Biochemist: The target is a DUF4649 family protein: MLNIYYQVAEDAKPMEKEYGSVNEFLQGQYLEVPPLQDHFKVIKATIDGEEVTLKDQTIGGLFNLLNK

The starting nanobody is: AVQLQASGGGFVQPGGSLRLSCAASGFISDIDMMGWFRQAPGKEREFVSAIYLKFDLPYYADSVKGRFTISRDNSKNTVYLQMNSLRAEDTATYYCAALTPDGYSYTDPDDYAYWGQGTQVTVSS

This is the structural model for those sequences.
């Protein structure tokens, strides 16, 4: 289970997106209009409750990390 | 419904400190963020600080960064604003407010559903 906490803009409140798996997130980001834009700031991401360490704190950075 | 009680205002000299408190009661599980706004006479209400309650993640207006600190107590029902290095331009009525899931921008006072009574902060030599 992948949980992503993100902000669509600097002044927007944090939002949460949950995926049943990492693969669901990756498949969604390949769509013509992905559910989450690459530039959204990632506050925190967890896989089965374990925090993911990100160098690039964006949705694009999370995608690149997990798409290996 | 949520009730908010703000307190801790007063008179202080420039460079001084004050700590504001905002106690929340009622259906508090429906709150995403708690925020502080201020309004000086003849001015619009402006964003000061907010805290995202799920992670205690703080946000600050640029004008207060490094001087003000927002926090919660262990009960999670009270939010504090520690105001250090106070300046004359910090003089205002300070309001605490609560942002529900329907709110979008934590800097826009119109997005906050619940408001406390104001507490006066006056910084003067």
């Amino acid at each position: 289970m992948l949980n992503i906490y993100y902000q669509v803009a600097e002044d927007a409140k944090p939002m949460e997106k949950e995926y049943g798996s990492v693969n669901e997130f990756l498949q969604g980001q390949y769509l013509e209009v992905p559910p989450l834009q690459d530039h959204f700031k990632v506050i925190k991401a967890t896989i089965d409750g374990e925090e993911v360490t990100l160098k690039d704190q964006t949705i694009g950075g999370l995608f690149n990390l997990l798409n290996k | 419904a949520v009730q908010l009680q703000a307190s801790g205002g007063g008179f202080v000299q420039p460079g001084g400190s004050l700590r504001l408190s905002c106690a929340a009661s009622g259906f508090i599980s429906d709150i995403d963020m708690m925020g502080w706004f201020r309004q000086a006479p003849g001015k619009e209400r402006e964003f000061v600080s907010a805290i995202y309650l799920k992670f205690d993640l703080p946000y600050y207006a640029d004008s207060v960064k490094g001087r003000f600190t927002i926090s919660r107590d262990n009960s999670k029902n009270t939010v504090y604003l520690q105001m250090n290095s106070l300046r004359a331009e910090d003089t205002a009525t300070y309001y605490c407010a609560a942002l529900t899931p329907d709110g979008y921008s934590y800097t826009d006072p119109d997005d906050y559903a619940y408001w406390g009574q104001g507490t006066q902060v006056t910084v003067s030599s």

All structures and binding effects here are predictions, and none of these binders has been made or tested.

Numbering sequentially along each chain, what do Tyr52Arg in the binder's CDR2 and Asp102Ser and Tyr104Gln in CDR3 do?

Structural biologist: Predicted affinity decreases sharply, so the starting design remains the parent sequence. Tyr52 rests against target Pro14, and Tyr104 against target Val8 and Ala12, while Asp102 only grazes the target. The mutant cannot be placed reliably. Losing two aromatic surfaces may matter, but no single change can be blamed.

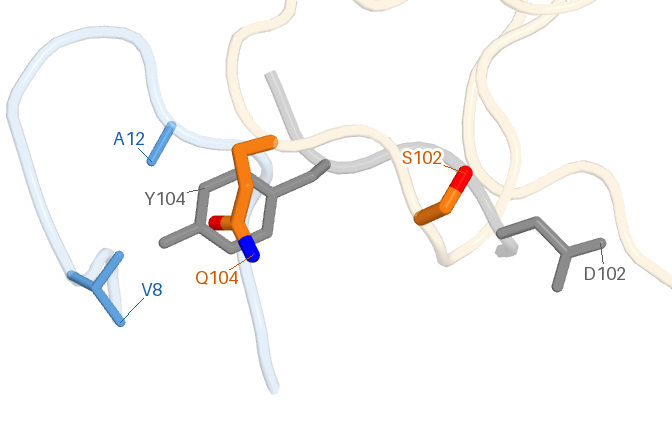
Tyr104Gln and Asp102Ser with target Val8 and Ala12; old side chains are gray, new ones orange and target residues blue. Here and below, any dashes link polar atoms that lie close in one sampled model; the text follows the consensus of the predictions, so the two can differ.

Biochemist: What about Phe55Leu in CDR2 with Pro101Thr in CDR3?

Structural biologist: The pair is expected to enhance affinity and is carried forward. Leu55 still touches target Tyr5 but lets go of Lys44, and Thr101 keeps a backbone hydrogen bond to target Lys13. Binder Tyr52 and Tyr59 gain contacts with target Tyr5 and Pro14, respectively, suggesting that CDR2 settles more closely.

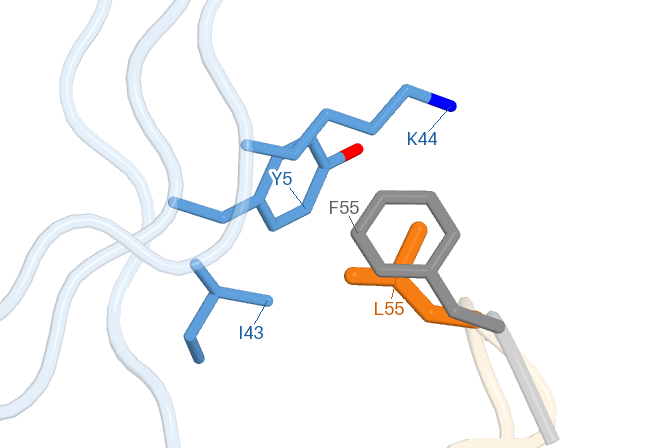
Phe55Leu with target Tyr5, Ile43 and Lys44.

Biochemist: And Leu99Ile with Tyr106Glu, both in CDR3?

Structural biologist: Predicted affinity decreases greatly. In the parent sequence, Leu99 meets target Lys13 and Tyr106 lies along the target's Glu10, Asp11 and Ala12. The mutant has no dependable binding pose; glutamate may be repelled by that acidic loop.

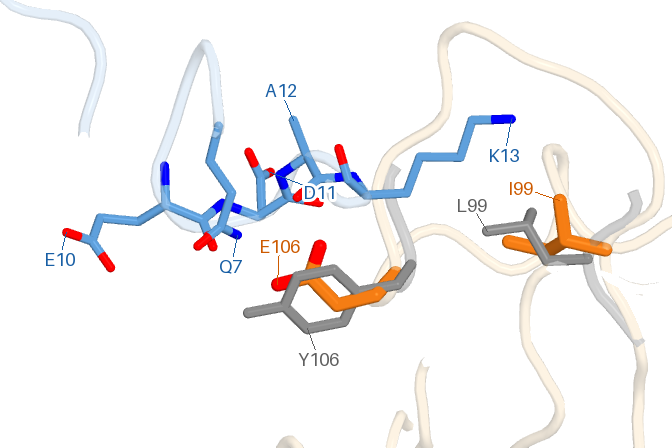
Tyr106Glu and Leu99Ile overlaid on the parent's pose, with target Gln7 and Glu10 through Lys13.

Biochemist: How does Leu55Arg fare alone?

Structural biologist: It is expected to reduce affinity severely. Leucine sits against Tyr5 on a target strand, whereas arginine leaves the binding pose uncertain. A long, positive side chain probably suits this patch poorly, especially with target Lys44 nearby.

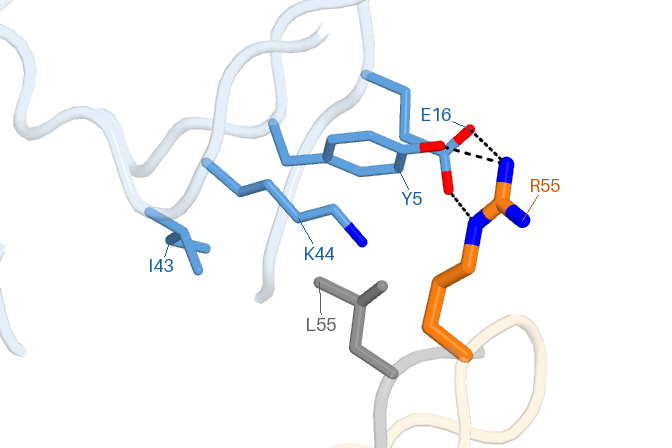
Leu55Arg with target Tyr5, Glu16, Ile43 and Lys44.

Biochemist: What follows from Asp32Glu in CDR1, plus Tyr104Asn and Ser105Tyr in CDR3?

Structural biologist: Predicted affinity increases, making this the parent sequence. Glu32 keeps the salt bridge to target Lys13, and its longer side chain also packs against it. Asn104 retains a backbone-to-backbone hydrogen bond with that lysine, which needs no ring. Tyr105 trades serine's hydrogen bond to the target's Asp11 backbone for packing against Asp11 and Ala12. The added packing may outweigh the Lys13 contacts that binder Leu99 and Thr100 lose, though the changes cannot be credited separately.

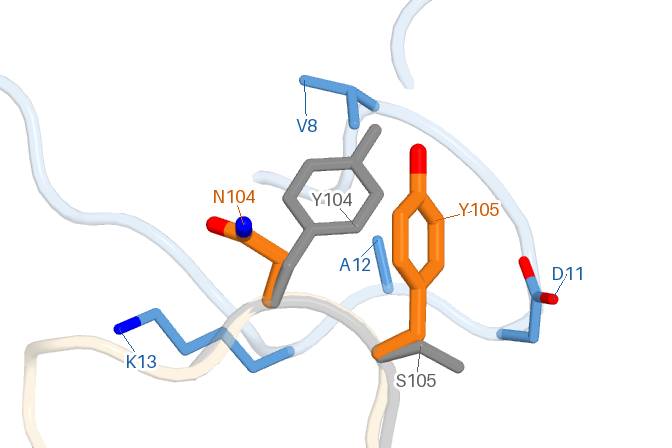
Tyr104Asn and Ser105Tyr with target Val8, Asp11, Ala12 and Lys13.

Biochemist: What does Thr107Asn do in CDR3?

Structural biologist: Predicted affinity is about the same, and threonine stays. Both small polar side chains lean on target Asp11, apparently equally well.

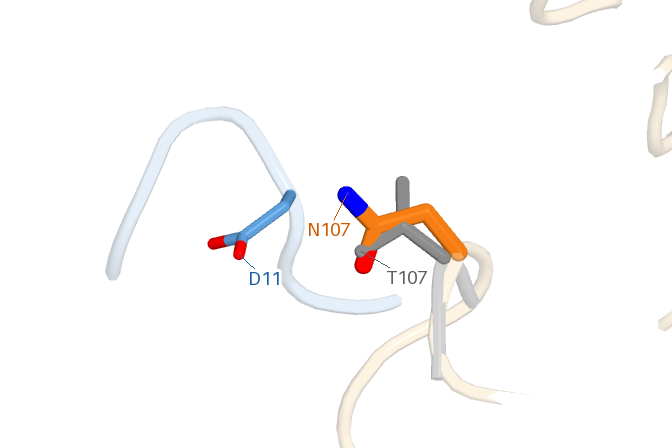
Thr107Asn with target Asp11.

Biochemist: How about Glu32Lys, Leu99Phe and Tyr106Arg together?

Structural biologist: They are expected to reduce affinity greatly. Lys32 loses the salt bridge to target Lys13, as a charge reversal would suggest, although Phe99 touches that lysine. Arg106 still hydrogen-bonds to the target's backbone but no longer packs against Glu10 and Ala12. Binder Met33 and Thr107 lose contacts too, so the damage may have several sources.

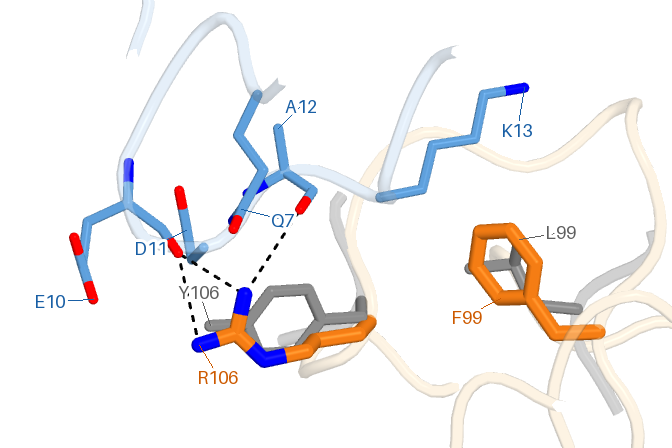
Tyr106Arg and Leu99Phe with target Gln7 and Glu10 through Lys13.

Biochemist: And Leu57Glu in CDR2 with Asn104Asp?

Structural biologist: Expected affinity hardly moves, so neither is kept. Glu57 touches target Ile43 as leucine does, and Asp104 preserves the backbone bond to target Lys13. Binder Leu55 and Leu99 pick up contacts with target Lys44 and Lys13, respectively, without evident benefit.

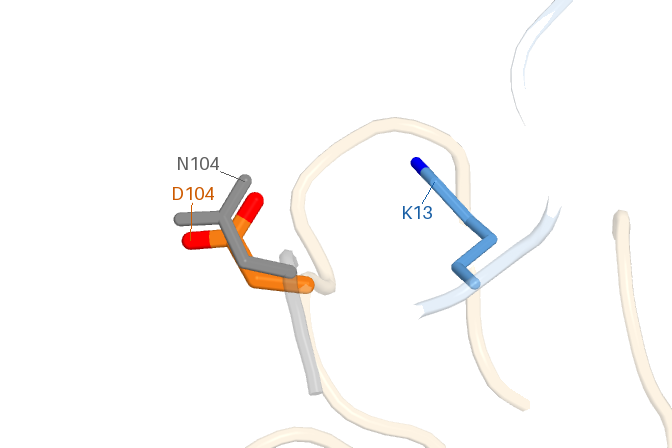
Asn104Asp with target Lys13.

Biochemist: What happens with Tyr106Asn alone?

Structural biologist: Predicted affinity decreases steeply. Asparagine keeps the backbone bond to target Asp11 but loses tyrosine's hydrogen bond to the Glu10 backbone and its packing along that loop. Binder Thr107 also leaves Asp11. This single change points to the tyrosine side chain as an anchor.

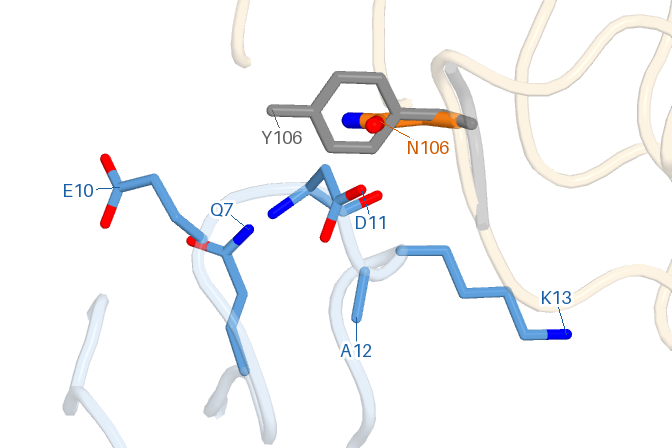
Tyr106Asn with target Gln7 and Glu10 through Lys13.

Biochemist: What about Leu57Tyr?

Structural biologist: This change is expected to enhance affinity and joins the parent sequence. Like leucine, tyrosine rests on target Ile43, but binder Leu55 now also reaches target Ile43 and Lys44. The broader ring may help seat CDR2 against the strand.

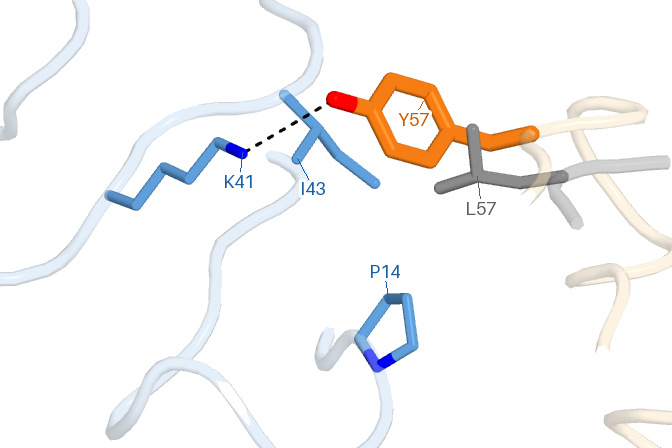
Leu57Tyr with target Pro14, Lys41 and Ile43.

Biochemist: And Tyr105Phe?

Structural biologist: Predicted affinity is essentially unchanged, so tyrosine remains. Either ring covers target Asp11 and Ala12, suggesting that the hydroxyl adds little.

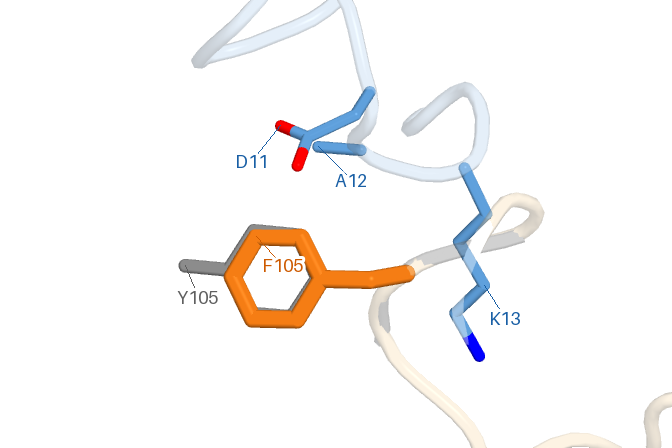
Tyr105Phe with target Asp11, Ala12 and Lys13.

Biochemist: What does Tyr59Arg do in CDR2?

Structural biologist: It is expected to reduce affinity. Tyrosine hydrogen-bonds to target Gln7 and packs against Gln7 and Pro14. Arginine instead forms a salt bridge with target Glu10, but approaches the target's positive Lys41. Binder Tyr57 takes over the Gln7 and Pro14 contacts, while Glu32 and Leu55 lose some packing. Repulsion and lost packing may cost more than the bridge supplies.

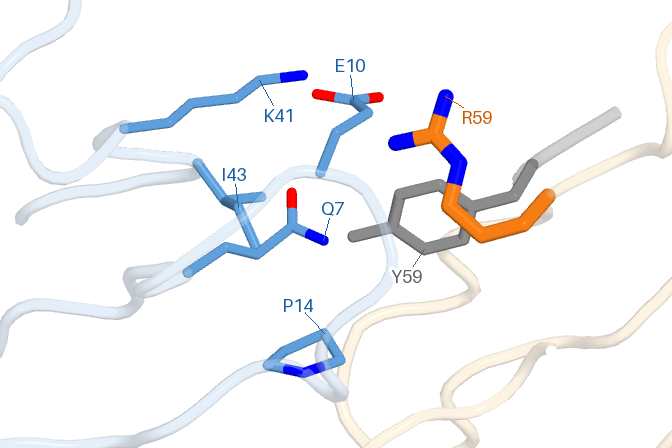
Tyr59Arg with target Gln7, Glu10, Pro14, Lys41 and Ile43.

Biochemist: How does Tyr57Glu compare with the parent sequence?

Structural biologist: Its predicted affinity decreases. Both residues touch target Ile43, so the contacts alone do not explain this. Since tyrosine also outperforms leucine here, its broad ring may be what counts.

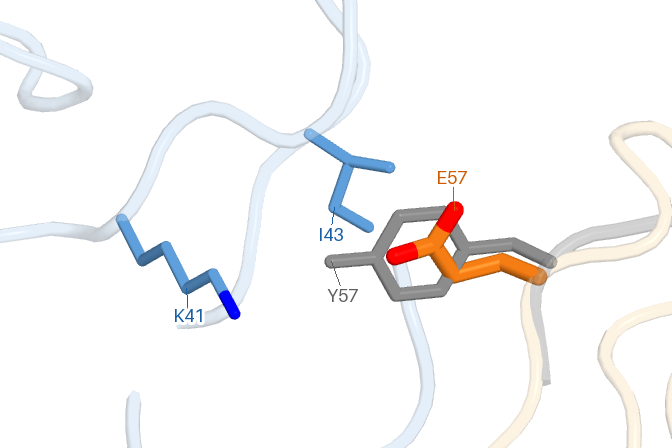
Tyr57Glu with target Lys41 and Ile43.

Biochemist: And Thr100Asp in CDR3?

Structural biologist: No real shift in affinity is predicted, and threonine stays. Either residue only skims target Lys13, so the added charge is probably poorly placed to pair with it.

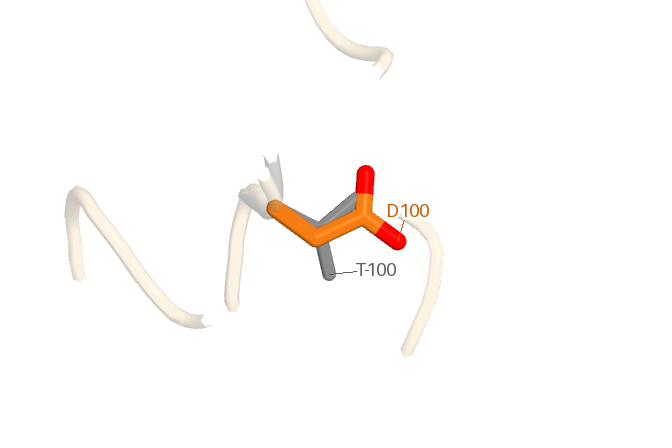
Thr100Asp, with no target residue close enough to draw.

Biochemist: What comes of Tyr52Phe?

Structural biologist: Predicted affinity holds about level, leaving the parent sequence in place. Phenylalanine keeps the contact with target Pro14 and adds Tyr5, while binder Glu32 loses its packing against target Lys13. The hydroxyl seems dispensable.

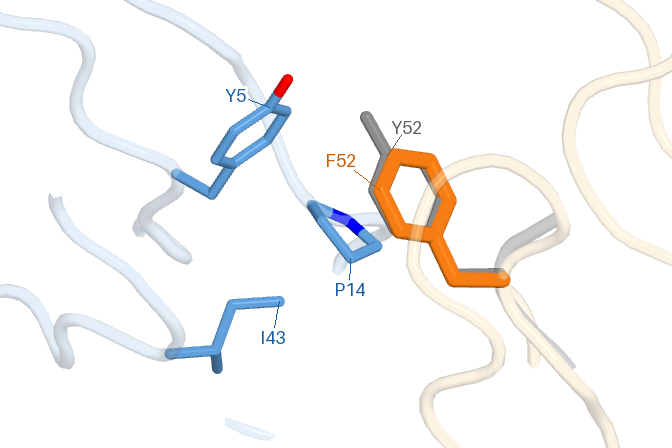
Tyr52Phe with target Tyr5, Pro14 and Ile43.

Biochemist: How about Asp102Glu?

Structural biologist: Affinity is expected to stay similar, so aspartate is retained. Both acids remain at the fringe of target Lys13. Binder Glu32 again loses its packing there, at no apparent cost.

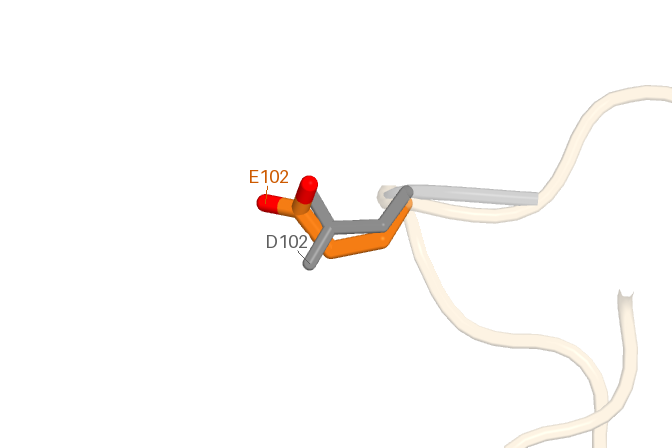
Asp102Glu, with no target residue near enough to show.

Biochemist: What do Lys54Pro and Tyr57Leu do in CDR2?

Structural biologist: Together they are expected to reduce affinity. Lys54 lies against target Tyr5 and forms a salt bridge with Glu16; proline does neither. Leu57 still touches target Ile43, but binder Leu55 loses Ile43 and Lys44. Restoring leucine undoes an earlier gain, so proline's share is unclear.

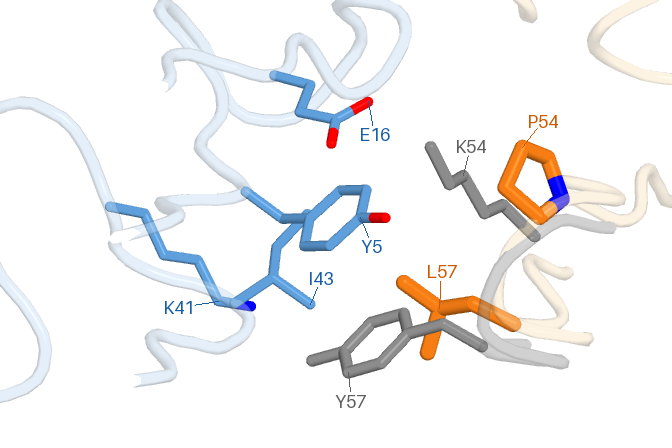
Tyr57Leu and Lys54Pro with target Tyr5, Glu16, Lys41 and Ile43.

Biochemist: Which design comes out best overall?

Structural biologist: The one carrying Asp32Glu, Phe55Leu, Leu57Tyr, Pro101Thr, Tyr104Asn and Ser105Tyr. Its predicted affinity is far above the starting design's, and its interface is modelled with confidence.

Its sequence is: AVQLQASGGGFVQPGGSLRLSCAASGFISDIEMMGWFRQAPGKEREFVSAIYLKLDYPYYADSVKGRFTISRDNSKNTVYLQMNSLRAEDTATYYCAALTTDGNYYTDPDDYAYWGQGTQVTVSS

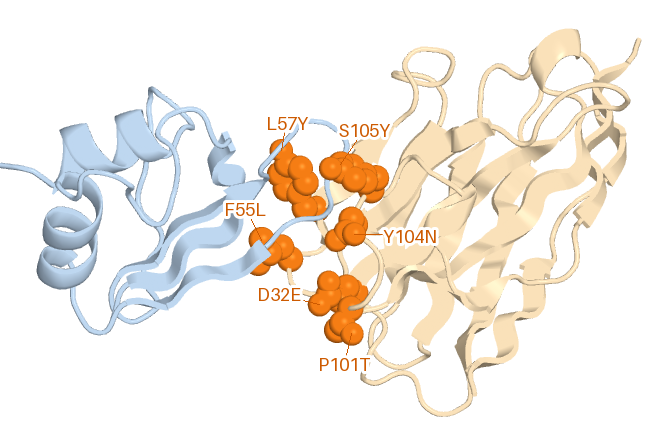
The final complex, with the target pale blue, the binder pale orange and side chains that differ from the start as orange spheres.

Biochemist: So what does this target want from a binder?

Structural biologist: The predictions favor gripping its Glu10 to Pro14 loop and the neighboring strands. At the loop, they favor an acid at binder position 32 for target Lys13, with nonpolar Met33 and Leu99 alongside and backbone hydrogen bonds from positions 101, 103 and 104. Binder Tyr106 is the clearest anchor, and either tyrosine or phenylalanine serves at 105, as at 52.

On the strands, they favor binder Lys54 opposite target Glu16, leucine at 55 against Tyr5, and tyrosines at 57 and 59 for Ile43 and Gln7. Binder positions 100, 102 and 107 tolerate the polar changes tried, without gain.

The predictions argue against replacing Tyr106, placing arginine at 55 or 59, or exchanging Tyr57 for leucine or glutamate. Reversing the charge at 32, removing the ring at 52 and putting proline at 54 also look risky, though each appears only alongside other changes.